Researcher: The binder covers a mostly loop-built surface of a Streptomyces DUF4262 domain-containing protein, where prolines and tryptophans lie among charged side chains.

The target is: MVTVPPDEEGPGFAYTVGLWHSFRTPEVAMFGLDIHVMRTCLNTLGQRAAQGRTLSDGQRCTDVIAHHSLALKAVDPRWHRTFFGSAISFYRRPPFPVLEAVWPDREGHYLWQDESGHSYRKSQPWLWLEPAEHPVGVWTTPL

The starting antibody Fv is: VH: EVQLQESGPSLVKPSQTLSLTCSVTGDSITGQFWSWIRKFPGNKLEYMGYIAFNGRARYHPSLKSRISITRDTSKNQHYLQLSSVTTEDTATYYCANRKGDYWGEGTLVTVSA VL: DIVLTQSPATLSVTPGDSVSLSCRASQSVDFFLHWYQQKSHESPRLLIKYATILESGIPSRFSGSGSGTDFTLSINSVETEDFGMYFCQQSYSRLYTFGGGTKLEIK

Modeller: The structures and every shift in binding are computed, with no measurement to confirm them. Numbering is sequential along each chain; H: and L: mark the antibody's heavy and light chains, and target residues have no prefix. Initially, the heavy chain covers W112 and the loop from W126 to P135 and reaches D57, while the light chain covers P77, R78, P94, P95 and P97.

Researcher: Is the H:F53→L/H:D101→E/L:Y92→V variant predicted to bind more strongly?

Modeller: No, it appears comparable, so the starting design remains the current lead. Leucine keeps the phenylalanine's contact with W126 and L129 but misses P135. Glutamate leaves a negative charge beside D57, and valine loses the backbone hydrogen bond to R78. Together, these changes seem tolerable.

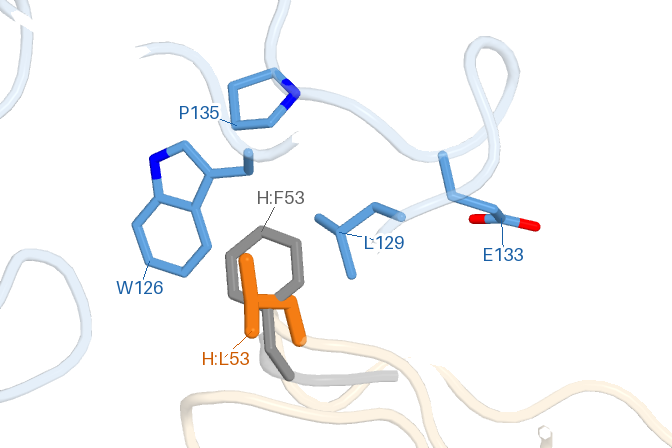
H:F53→L is shown near W126, L129, E133 and P135, with the old side chain gray, the new one orange and target residues blue. In every panel, a dashed line is a polar contact in that particular model; only those that persist from model to model count as bonds in the text.

Researcher: Does the antibody bind better with H:F33→R/H:K99→F/L:Y50→M?

Modeller: No, it is predicted to be far worse and is dropped. H:F33 lay against L129 and E133, H:K99 formed a salt bridge with D57 and a hydrogen bond to A74's backbone, and L:Y50 rested on P77 and P95. The variant cannot be placed reliably, so its contacts are unknown, but disturbing all these sites together may be too much.

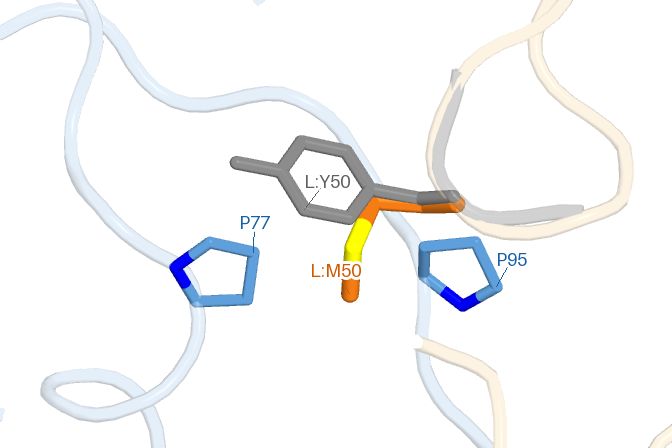
L:Y50→M is shown near P77 and P95, with the variant laid onto the earlier design's pose.

Researcher: Where does H:K99→R/L:R94→S land relative to the current lead?

Modeller: On par in the prediction, so the lead stays. Arginine, positive like lysine, preserves the links to D57 and A74. Serine gives up a salt bridge with E133, suggesting that bridge is dispensable, though new contact between L:I53 and F96 might compensate.

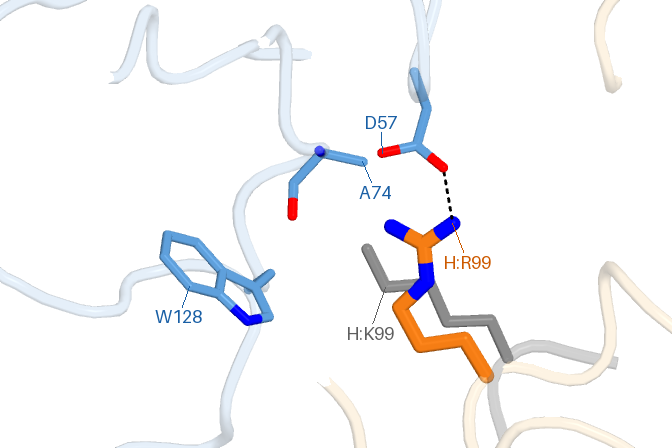
H:K99→R is shown with D57, A74 and W128.

Researcher: Does H:G31→A/H:Q32→D/H:F53→Y favour binding or disfavour it?

Modeller: It is predicted to favour it, and this becomes the current lead. In CDR-H1, alanine keeps the backbone hydrogen bond to W128 and adds a methyl group against W112. Neither residue at H:32 makes steady contact, and tyrosine covers W126, L129 and P135 as phenylalanine did. Elsewhere, H:D27 gains a salt bridge with K73 and L:I53 meets F96. These additions plausibly help, but no single mutation can be credited.

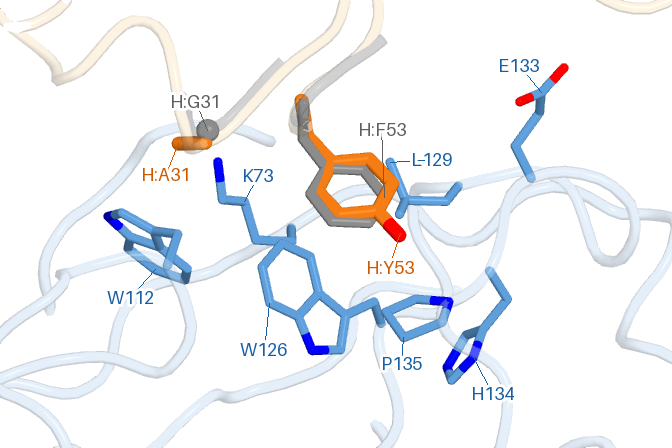
H:F53→Y and H:G31→A are shown with K73, W112, W126, L129 and P135.

Researcher: Is H:T30→V/H:Y50→D/L:F32→I expected to bind more strongly?

Modeller: No, it appears weaker and is set aside. Valine touches W112 but lacks the hydroxyl for threonine's hydrogen bond to its backbone. Aspartate loses tyrosine's hydrogen bond to E133, whose charge it shares, while isoleucine still contacts R78. H:R98 gains a bridge to E133, but the H:D27–K73, L:Y92–R78 and L:R94–E133 links disappear. The polar losses probably add up.

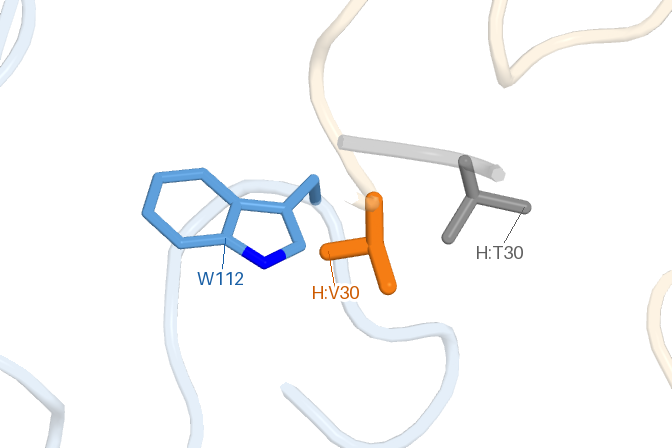
H:T30→V is shown beside W112, with the old binder laid onto the new pose.

Researcher: Is binding better with H:Y50→K/L:S91→F/L:Y92→I?

Modeller: No, it is modelled as worse, so the lead holds. Lysine replaces the hydrogen bond to E133 with a salt bridge, but H:R58 and L:R94 lose theirs, perhaps because positive groups compete for that carboxylate. Phenylalanine retains serine's backbone bond to R78, whereas isoleucine loses tyrosine's. A new bond from H:R98 to W128's backbone apparently cannot compensate.

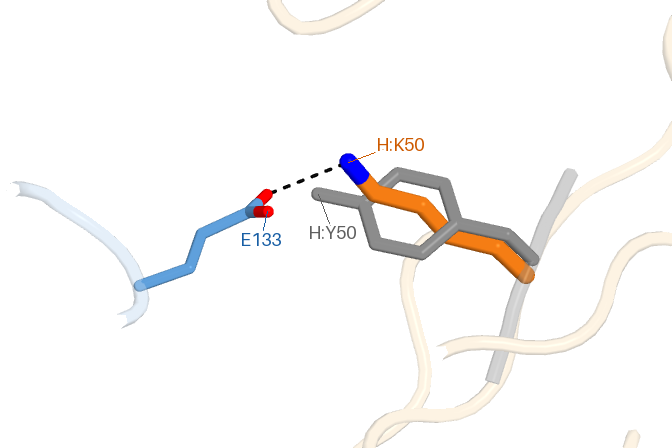
H:Y50→K is shown beside E133.

Researcher: Where does H:F33→N/H:K99→R/L:F32→Y land?

Modeller: Far above the current lead in predicted binding, so it takes over. The smaller asparagine only grazes L129 and E133, where phenylalanine sat, and H:Y50 and H:Y53 now press against E133, possibly using the freed space. Arginine keeps the D57 bridge, though near the positive K73, and L:Y32 lies against R78 as its predecessor did. The L:R94–E133 bridge and a contact between L:I53 and W20 vanish. These contacts do not fully explain so large a gain.

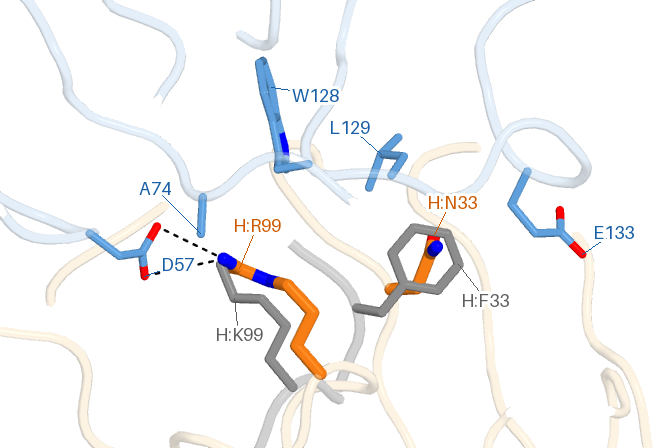
H:K99→R and H:F33→N are shown with D57, A74, W128, L129 and E133.

Researcher: Does H:T30→V/L:Y32→R/L:S91→N favour binding?

Modeller: The prediction strongly disfavours it, and it is discarded. No dependable pose emerges. The lead has H:T30 bonded to W112's backbone, L:Y32 against R78, and L:S91 bonded to R78 through backbone. Swapping an aromatic ring for a positive charge beside R78 could cause repulsion, but the other mutations may contribute.

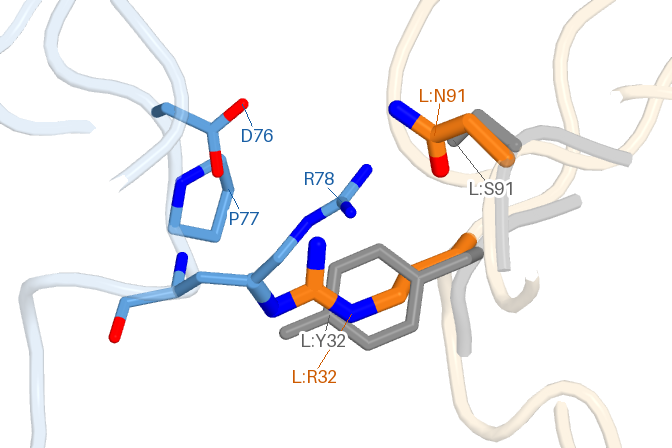
L:Y32→R and L:S91→N are shown with D76, P77 and R78.

Researcher: Is H:D101→H/L:I53→V/L:Y92→Q predicted to bind more strongly?

Modeller: No, it appears comparable, leaving the lead unchanged. Histidine removes the negative charge near D57, and H:Y102 gains a hydrogen bond there. Valine keeps P95 and P97 but trades F96 for W20, while glutamine preserves the backbone bond to R78. H:R99 gains contact with W128, and H:Y53 loses E133 and H134. Gains and losses may cancel.

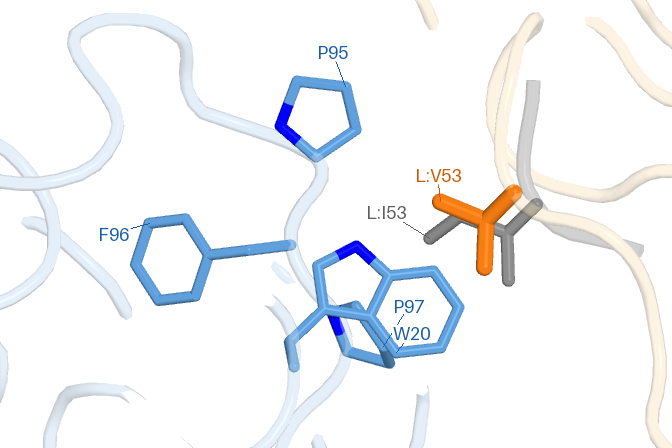
L:I53→V is shown with W20, P95, F96 and P97.

Researcher: Does it bind better with H:Y50→R/L:I53→W/L:Y96→N?

Modeller: No, the computed binding is worse, and the lead is kept. Tryptophan covers isoleucine's P95, F96 and P97, reaches P77 and hydrogen-bonds to P95's backbone. Arginine forms a salt bridge with E133, but the tyrosine ring is gone and H:Y53 loses E133 and H134. Asparagine gives up a faint contact with E130. The disruption around E133 may outweigh the extra coverage.

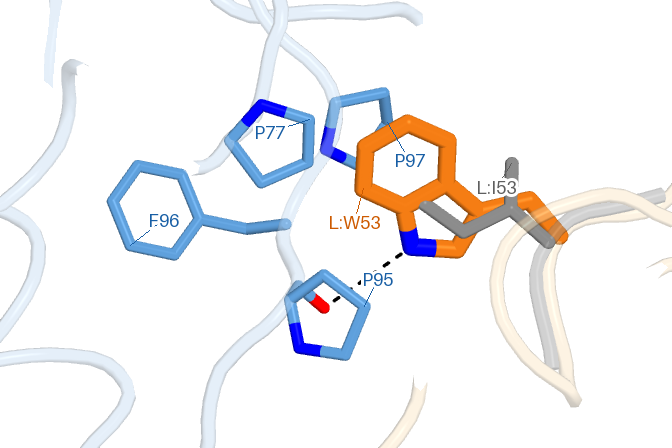
L:I53→W is shown with P77, P95, F96 and P97.

Researcher: Where does H:D101→S/L:Y92→Q land?

Modeller: Above the current lead, by prediction, and it replaces it. Serine, small and neutral, hardly reaches D57, while glutamine keeps the backbone bond to R78. Relief of the repulsion between aspartates is a plausible reason. However, histidine also removed that charge with no net gain, in a variant that included L:I53→V, so the credit is uncertain.

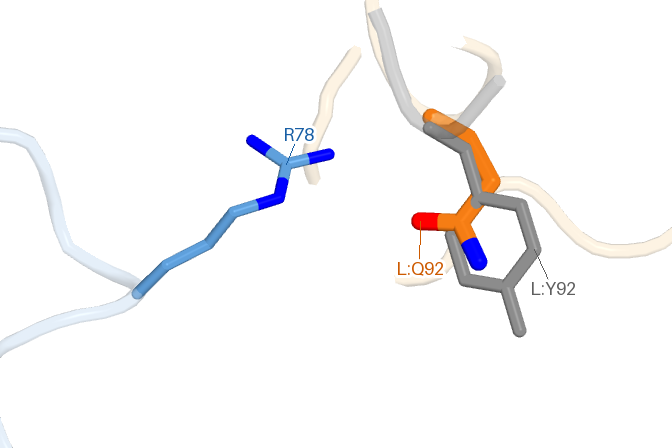
L:Y92→Q is shown beside R78.

Researcher: Does L:F31→Y/L:Q92→E favour binding or disfavour it?

Modeller: Neither, the prediction suggests, so the lead stands. Tyrosine keeps an aromatic face against P77, P94 and P95, which suits proline rings. Glutamate retains the backbone bond to R78 but forms no salt bridge despite its complementary charge.

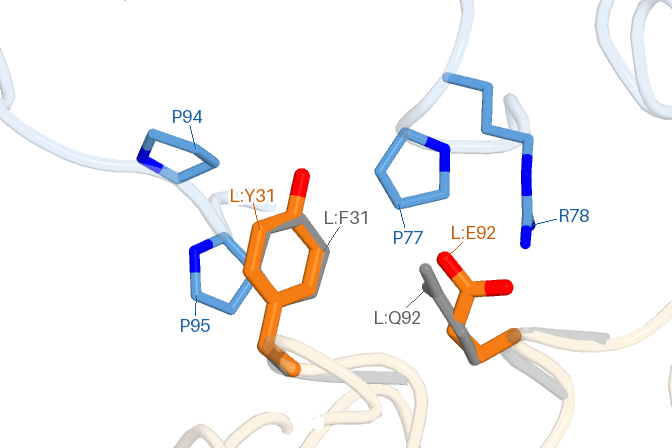
L:F31→Y and L:Q92→E are shown with P77, R78, P94 and P95.

Researcher: Is L:F31→D/L:Q92→R expected to bind more strongly?

Modeller: No, it appears weaker and is not kept. Short, charged aspartate touches P95 but loses P77 and P94. Arginine loses the backbone bond to R78 and brings a like charge to its vicinity. Either could be costly, even though L:R94 regains its bridge to E133.

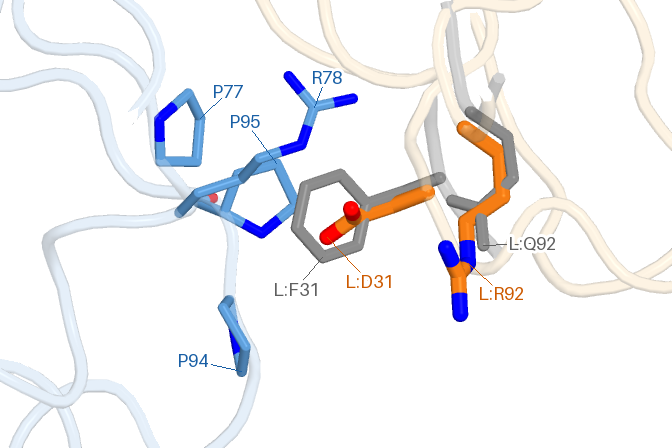
L:F31→D and L:Q92→R are shown with P77, R78, P94 and P95.

Researcher: Is binding better with H:Y50→R/L:Y96→K?

Modeller: No, it is predicted to be far worse, so the lead remains. The pose shifts, arginine scarcely reaches E133 where tyrosine made a close, hydrogen-bonded contact, and H:Y53 loses E133 and H134. Lysine loses the faint E130 contact. Opposite charge alone seems a poor substitute for fit here.

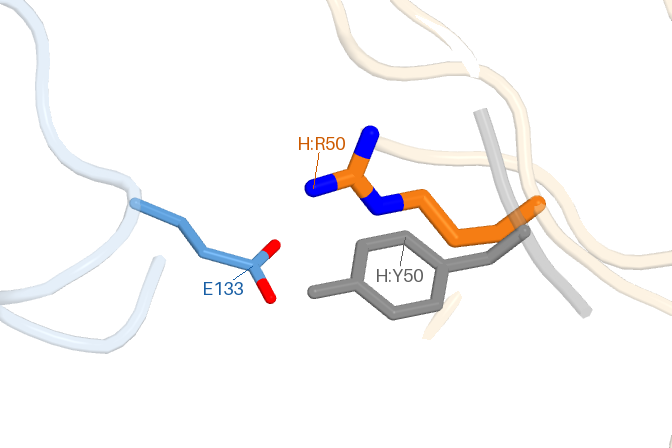
H:Y50→R is shown beside E133.

Researcher: Which design comes out best overall?

Modeller: The one carrying H:G31→A/H:Q32→D/H:F33→N/H:F53→Y/H:K99→R/H:D101→S/L:F32→Y/L:Y92→Q. It is predicted to bind far better than the start, with a confidently modelled interface.

Its sequence is: VH: EVQLQESGPSLVKPSQTLSLTCSVTGDSITADNWSWIRKFPGNKLEYMGYIAYNGRARYHPSLKSRISITRDTSKNQHYLQLSSVTTEDTATYYCANRRGSYWGEGTLVTVSA VL: DIVLTQSPATLSVTPGDSVSLSCRASQSVDFYLHWYQQKSHESPRLLIKYATILESGIPSRFSGSGSGTDFTLSINSVETEDFGMYFCQQSQSRLYTFGGGTKLEIK

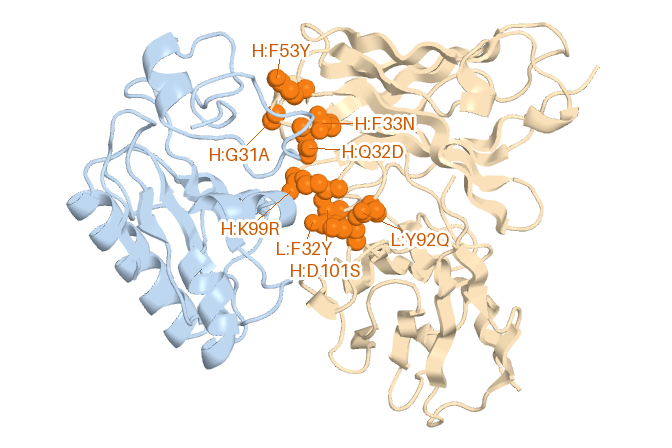
The whole final complex shows the target in pale blue, the binder in pale orange and side chains that differ from the start as orange spheres.

Researcher: What does this target want from a binder?

Modeller: The predictions favour aromatic rings at L:31 and L:50 over the prolines, a nonpolar L:53 beside them, and an aromatic L:32 against R78, supported by backbone bonds from L:91 and L:92. On the heavy chain, they favour tyrosines at H:50 and H:53 around E133, a smaller residue at H:33, and threonine at H:30 with alanine at H:31 against W112. The salt bridges run from H:D27 to K73, H:R58 to E133, H:R98 to E130 and H:R99 to D57, with a neutral serine at H:101 near D57.

They argue against charged replacements for H:Y50, arginine near R78, aspartate over the prolines and loss of H:T30's hydroxyl. Because mutations always came in groups, each preference remains an inference.